# Changes to a minibinder against a bacterial PAS domain S-box protein

The target is a bacterial PAS domain S-box protein.

Target sequence: MQNVLNSIEIAVLFLDQNLNVRRYTERAAAIISLRESDIGRPLSDLTSSLRYPELQDDASRTLETLATSEKQITTSDDRWFSVRIIPYRRLDNVIDGVVITLVDITETKNLESALRHKPEA

Starting binder sequence: SEAEEVARKMRKALDEKDFIELVKLIMYIFKSNSKKLWEVFGNNAYRLSDYFPEIIKAAKELNQ

Folding the sequences together gives this model.
């Protein structure tokens, strides 16, 4: 048995229809520096390590179009994340906001970089 | 389809509070680049969020 289950890192942030913070996992809080006092605050007011200037526009577009988005984003400390913005529904199938997922892809990016810099000869 | 099967399994696991199965399904989705699989996650994210502490605990126990 390998450590596949060890790599599950549930980093999820829920925003309501006004893009205010509703709920988040501890892992998401660690990545983007969320605190309980941020509940109810607009996404635009949050300080974040993510270099993602389009984030609010992409979240608004997801609410309007119901289309998911995915971008590969760096942090200020040079980690890479696949950031997905996905509409979510309550039990009654009413769109209730967006969920933002963050998956750390730094190791994948490091491997890609190492392969590009290897001598071909 | 793969997405329809994962959706059915996830709804069943949520109904039964089968946290081990939920861990497996979430891991499967999180390793994927499939738009349809990520939509399954989004459609179930609200219910999943009620159980994130239990799901994380189950993931740690499986890793034992």

All structures and binding outcomes here are computed predictions, not measurements.

## 1. F41M

The starting binder is the first reference. Its Phe41, in helix 3, rests against the target's strand residues Val12 and Thr101. The F41M variant is predicted to form a far weaker complex than the reference and is dropped. It cannot be placed reliably on the target, which suggests that a flexible methionine is a poor substitute for the broad, rigid ring.

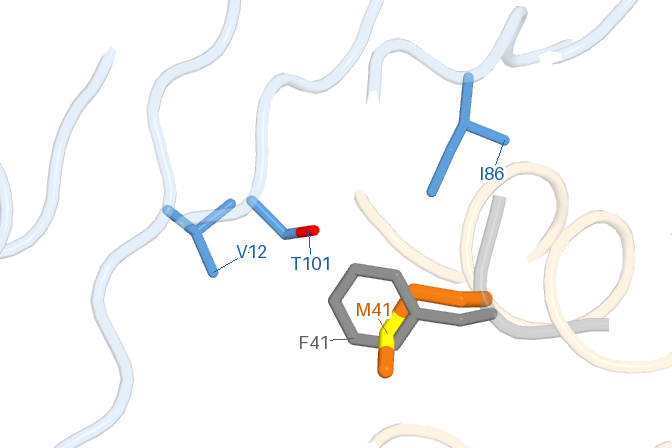
F41M, with the old side chain in gray, the new one in orange and target residues Val12, Ile86 and Thr101 in blue. The close-ups each come from a single predicted structure, whose polar contacts are dashed; a bond that most other predictions lack is treated as absent in the text.

## 2. R47E, F52Y and L62I

In binder helix 3, Phe52 touches target Ile10, Val12, Phe14 and Thr25, while Arg47 and Leu62 make no lasting contact. The variant's predicted grip is looser than before, so the reference stands. Tyr52 retains only Thr25. Binder Tyr46 gains target Phe14, Arg22 and Arg23, but the binder's loop loses its hydrogen bonds to target Arg84. The added hydroxyl may suit the nonpolar patch poorly, though its effect is not isolated.

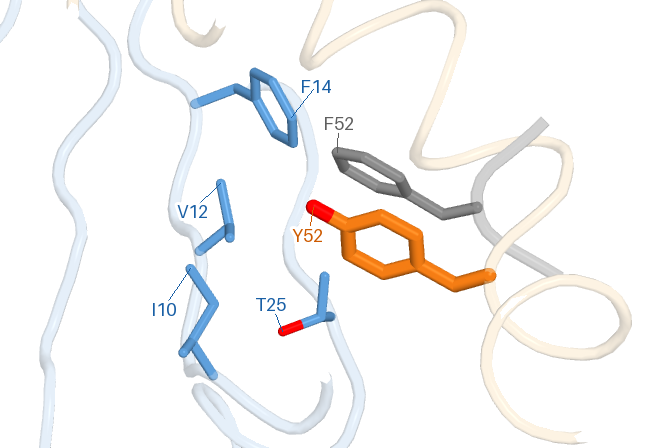
F52Y beside target Ile10, Val12, Phe14 and Thr25.

## 3. W38Q

Trp38, in binder helix 3, lies across target Arg84, Ile86 and Thr101. The predicted outcome for W38Q is a large loss of affinity, and the change is discarded. No dependable bound arrangement emerges. Glutamine probably lacks the flat, largely nonpolar surface needed to cover these strand residues.

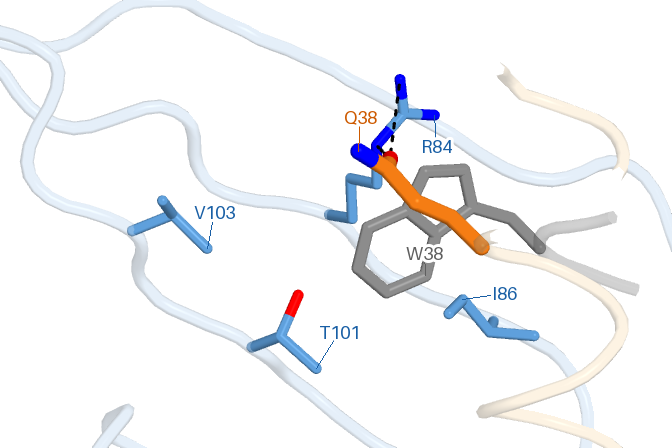
W38Q with target Arg84, Ile86, Thr101 and Val103.

## 4. M27W

Met27, in binder helix 2, meets target Val4 and Ile8. The M27W variant is predicted to bind about as well, leaving the reference unchanged. Trp27 keeps Ile8 and trades Val4 for Leu5, so the extra bulk seems only to exchange one hydrophobic contact for another.

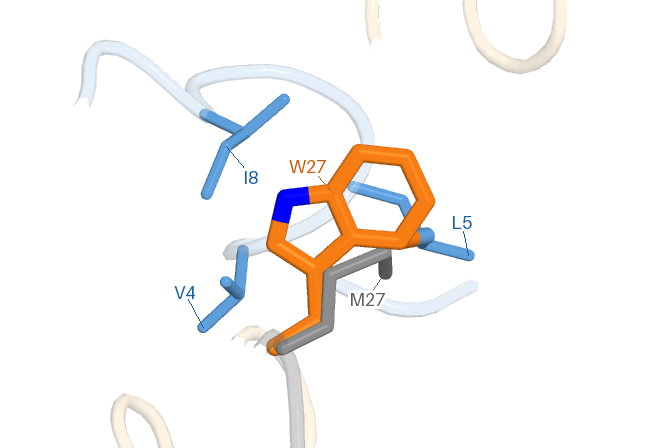
M27W near target Val4, Leu5 and Ile8.

## 5. N33D, A45M and Y46P

The binder's loop residue Asn33 hydrogen-bonds to target Arg84. In helix 3, Ala45 touches target Phe14, and Tyr46 touches target Tyr88 and Arg90. The modelled complex is much less tight than the reference, and the changes are set aside. The binder's placement becomes uncertain. Proline removes an aromatic ring and may distort the helix, but either other change could contribute.

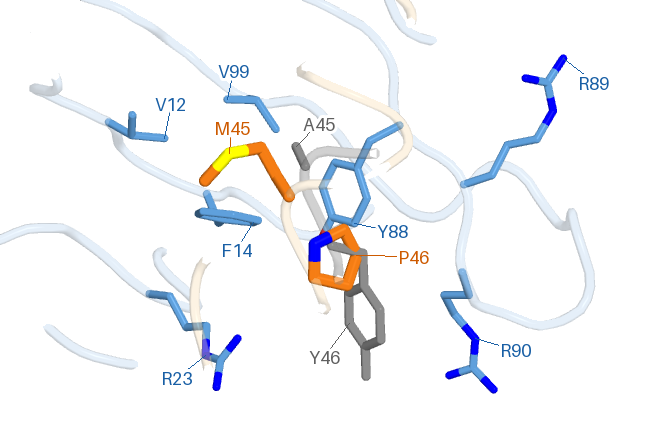
Y46P and A45M among target residues including Phe14, Tyr88 and Arg90.

## 6. E39R

Glu39, in binder helix 3, only grazes target Thr68. The E39R variant's predicted grip is tighter than before, and it becomes the reference. Arg39 hydrogen-bonds to the backbone of target Leu66 and lies against Pro87, while binder Ala59 picks up target Ile8. Arginine's reach and hydrogen-bond donors plausibly outweigh the cost of sitting near the target's positively charged Arg89.

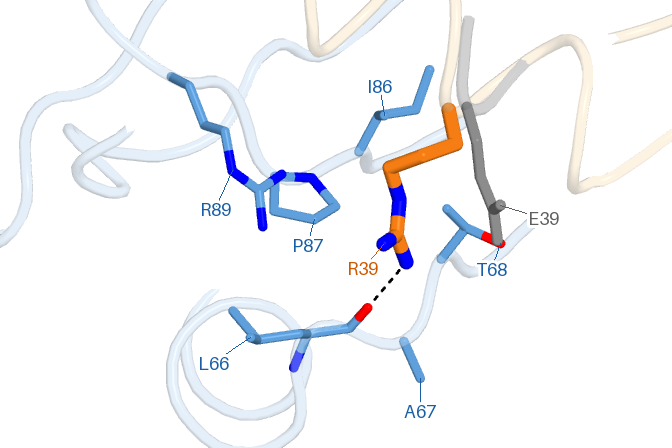
E39R with target Leu66, Thr68, Pro87 and Arg89.

## 7. R39D

This design puts aspartate in place of binder Arg39, which engages target Leu66 and Pro87. The predicted outcome is a large loss of affinity, so arginine stays. Asp39 merely brushes target Thr68. Binder Trp38 gains target Val103, but Phe30 leaves target Thr101 and Ser32 loses its backbone hydrogen bond to target Arg84. Although its charge complements target Arg89, aspartate appears too short to replace arginine's contacts.

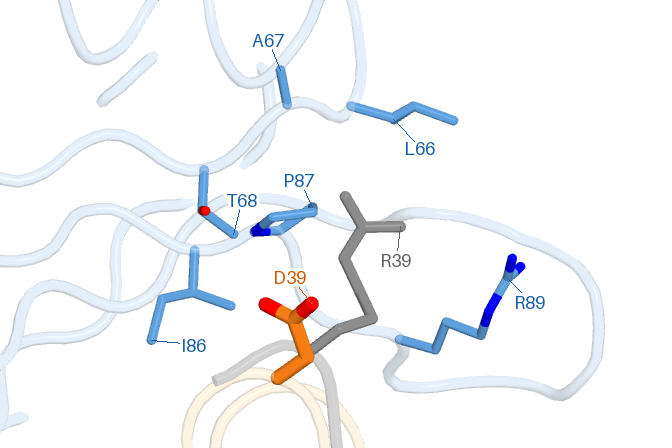
R39D with target Leu66, Thr68, Pro87 and Arg89.

## 8. W38N, A45M and Q64D

In the reference, binder Trp38 contacts target Glu70, Arg84 and Ile86, Ala45 contacts target Phe14, and the terminal Gln64 has no consistent partner. The variant is predicted to bind far worse and is not kept. No reliable complex is found. Losing tryptophan could be enough, given design 3, although A45M and Q64D are not tested alone.

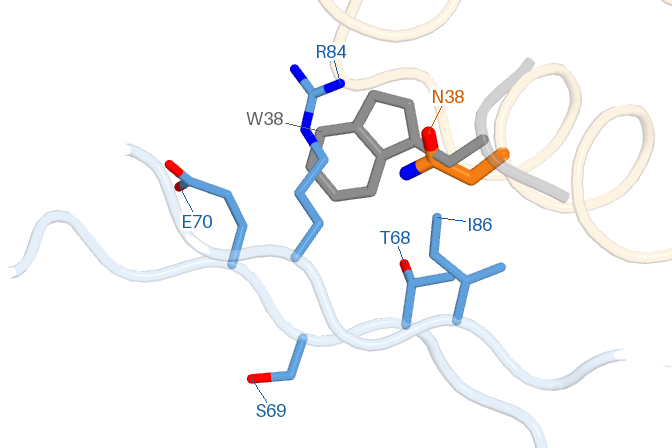
W38N near target Glu70, Arg84 and Ile86.

## 9. M27E, F30W and A59T

In binder helix 2, Met27 now has no persistent contact, while Phe30 touches target Ile10, Thr101 and Val103 and makes a backbone hydrogen bond to Arg84. Ala59, in helix 3, touches target Ile8. The complex is predicted to be tighter than the reference, and this design takes over that role, with all three changes joining E39R.

Trp30 keeps the old ring's packing partners and adds target Ser7 and Val12, without the backbone bond. Glu27 lies against target Leu5 and Ile8, and Thr59 stays on Ile8. Elsewhere, binder Phe52 trades target Phe14 for Ile10, Ile26 leaves target Ile10, and Ser49 loses its packing against target Arg23. Wider coverage by the indole is a plausible explanation, but no single change can be credited.

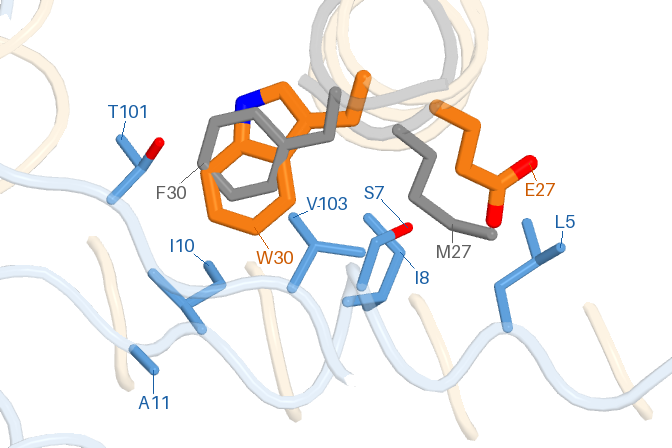
F30W and M27E with target Leu5, Ser7, Ile8, Ile10, Thr101 and Val103.

## 10. Y46H, F52L and L62F

Binder Tyr46 contacts target Phe14, Arg22, Arg23, Tyr88 and Arg90, with a hydrogen bond to Arg23. Further along helix 3, Phe52 covers target Ile10, Val12 and Thr25, and Leu62 has no regular partner. The variant's predicted grip is far looser, and the reference holds.

His46 sits by target Arg89, Arg90 and Leu91, and Leu52 by target Phe14, Arg23 and Thr25. Among other shifts, binder Asn33 loses its bond to target Arg84, and Arg39 leaves target Pro87. Shrinking both aromatic residues may unsettle the helix's fit, though the effects cannot be separated.

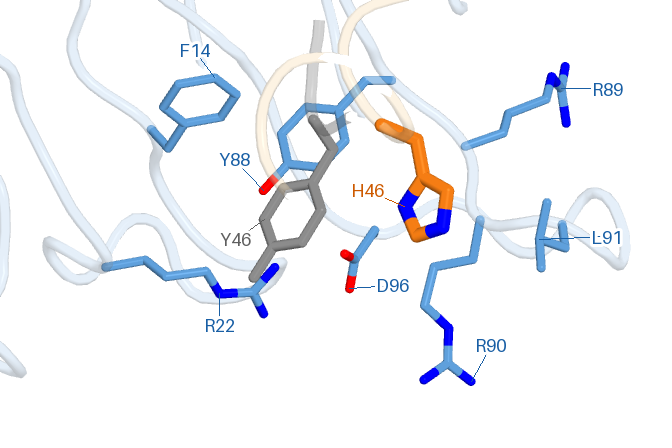
Y46H with target Phe14, Arg22, Tyr88, Arg89, Arg90 and Leu91.

## 11. N63D

Asn63, at the end of binder helix 3, makes only glancing contact with target Val4. The predicted outcome for N63D is a loss of affinity, so asparagine is retained. Asp63 rests against target Asn6, and the contacts do not explain the loss. One possibility is that a negative charge is unfavorable at the helix's C-terminal end.

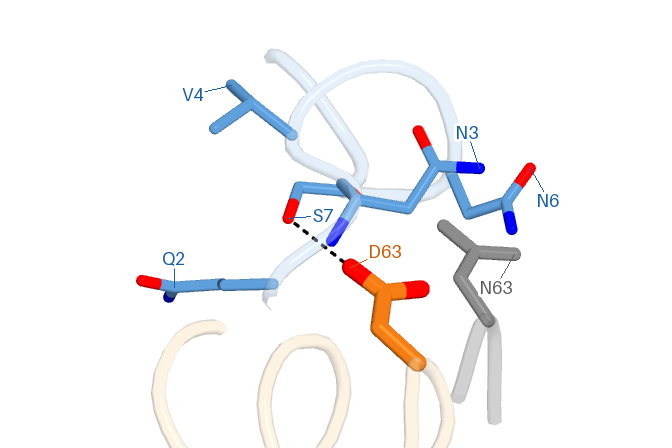
N63D near target Val4, Asn6 and Ser7.

## 12. R39Q

Binder Arg39 bonds to the backbone of target Leu66 and leans on Pro87, close to Arg89. The R39Q variant is predicted to bind far worse and is dropped. Gln39 still touches Pro87, but hydrogen-bonds to that residue's backbone instead. With glutamate, aspartate and glutamine all trailing arginine, avoiding a negative charge seems insufficient. The reach to Leu66, the positive charge or both probably matter.

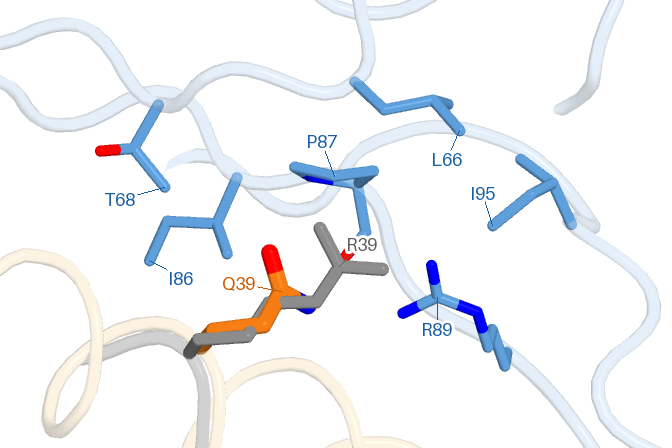
R39Q with target Leu66, Pro87 and Arg89.

## 13. I26E

Ile26, in binder helix 2, sits against target Ile8. The I26E complex is computed to be far weaker than the reference, which stays in place. The variant finds no well-defined position on the target. Putting a carboxylate against a hydrocarbon side chain likely sacrifices both hydrophobic contact and the charge's hydration.

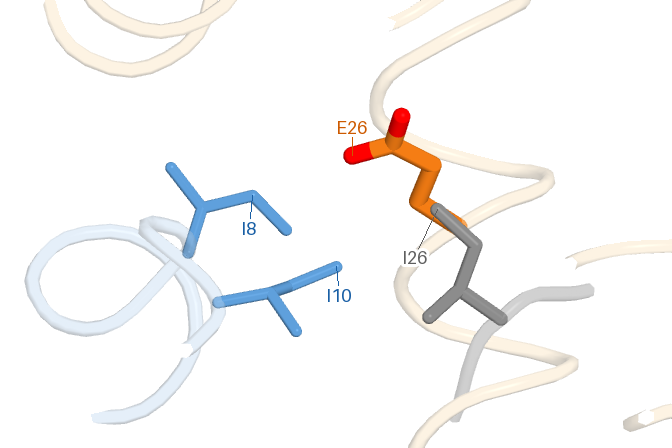
I26E beside target Ile8 and Ile10.

## 14. F41L

Binder Phe41 contacts target Thr101 in the current reference. The F41L variant's expected grip is much looser than before, so phenylalanine remains. As with methionine in design 1, no trustworthy placement results. Hydrophobicity alone appears inadequate here, pointing to a need for the ring's size or shape.

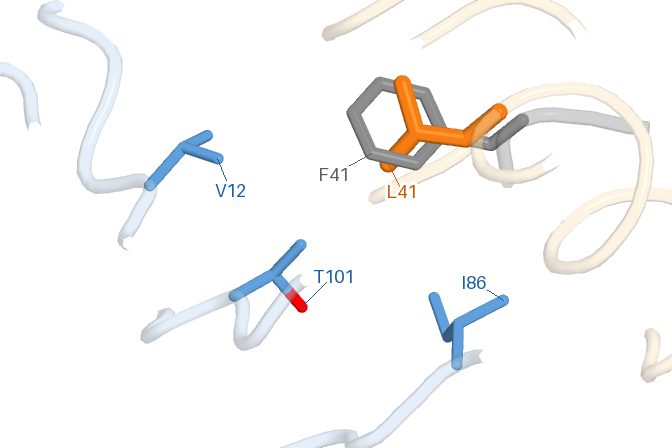
F41L with target Val12, Ile86 and Thr101.

## 15. W38E

Binder Trp38 covers target Arg84, Ile86 and Thr101. For W38E, the prediction is a large loss of affinity, and the change is not adopted. Glu38 forms a salt bridge with Arg84 but loses Ile86 and Thr101. The binder shifts, and its Arg39 comes off target Pro87. A charge pair apparently cannot replace the indole's broad surface, consistent with the glutamine and asparagine variants.

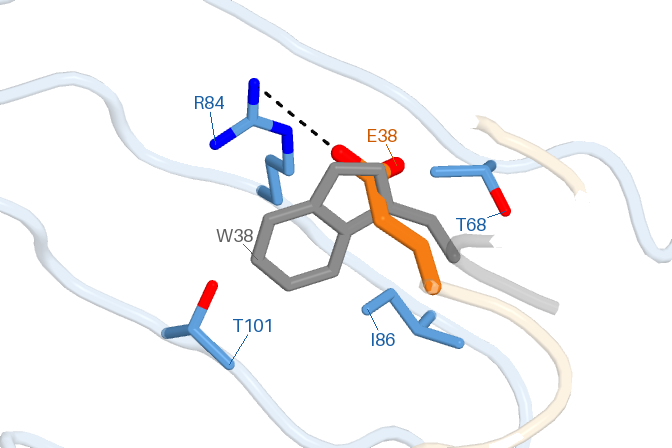
W38E with target Thr68, Arg84, Ile86 and Thr101.

## 16. R39Q, F52I and I55K

Along binder helix 3, Arg39 engages target Leu66 and Pro87, Phe52 covers target Ile10, Val12 and Thr25, and Ile55 skims target Ile10. The variant is predicted to bind far worse, and the reference is kept. Its bound position is too uncertain to assign contacts. R39Q is already costly alone, so the roles of F52I and I55K remain unresolved.

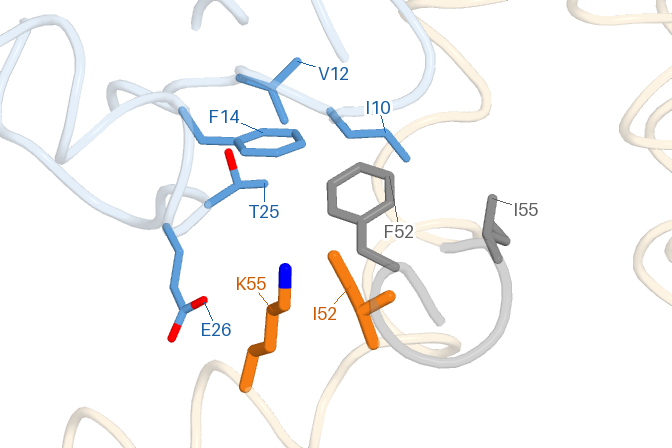
F52I and I55K, with the variant laid onto the earlier design's pose, near target Ile10, Val12, Phe14 and Thr25.

## The final design and what the target wants

Design 9 is the best overall. It carries M27E, F30W, E39R and A59T, has a confidently modelled interface, and is predicted to bind far better than the starting binder.

Final sequence: SEAEEVARKMRKALDEKDFIELVKLIEYIWKSNSKKLWRVFGNNAYRLSDYFPEIIKATKELNQ

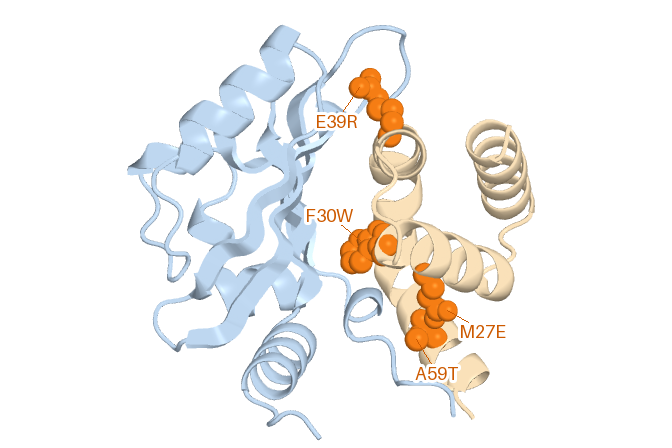
The whole final complex, with the target in pale blue, the binder in pale orange and side chains that differ from the start as orange spheres.

The predictions favor large aromatic side chains over the target's strands. The clearest cases are binder Trp38, over target Arg84, Ile86 and Thr101, and binder Phe41, at target Thr101. Single changes also support a hydrophobic Ile26 against target Ile8, and a long, positively charged Arg39 reaching the backbone of target Leu66.

Support for binder Trp30, Tyr46 and Phe52 comes from combined changes and is less certain. Trp30 and Phe52 share the patch at target Ile10 and Val12, while Tyr46 sits among target Phe14, Arg23 and Tyr88. The best design also retains hydrogen bonds from binder Ser32 and Asn33 to target Arg84, and holds target Arg23 through a hydrogen bond from Ser49 and a salt bridge from Asp50. Binder position 27 appears tolerant of quite different side chains.

The predictions disfavor smaller polar residues at binder position 38, methionine or leucine at 41, acids or glutamine at 39, glutamate at 26 and aspartate at 63. Proline within helix 3 is also suspect. Despite the target's many interface arginines, reach and close packing appear to count for more than simply adding an opposite charge.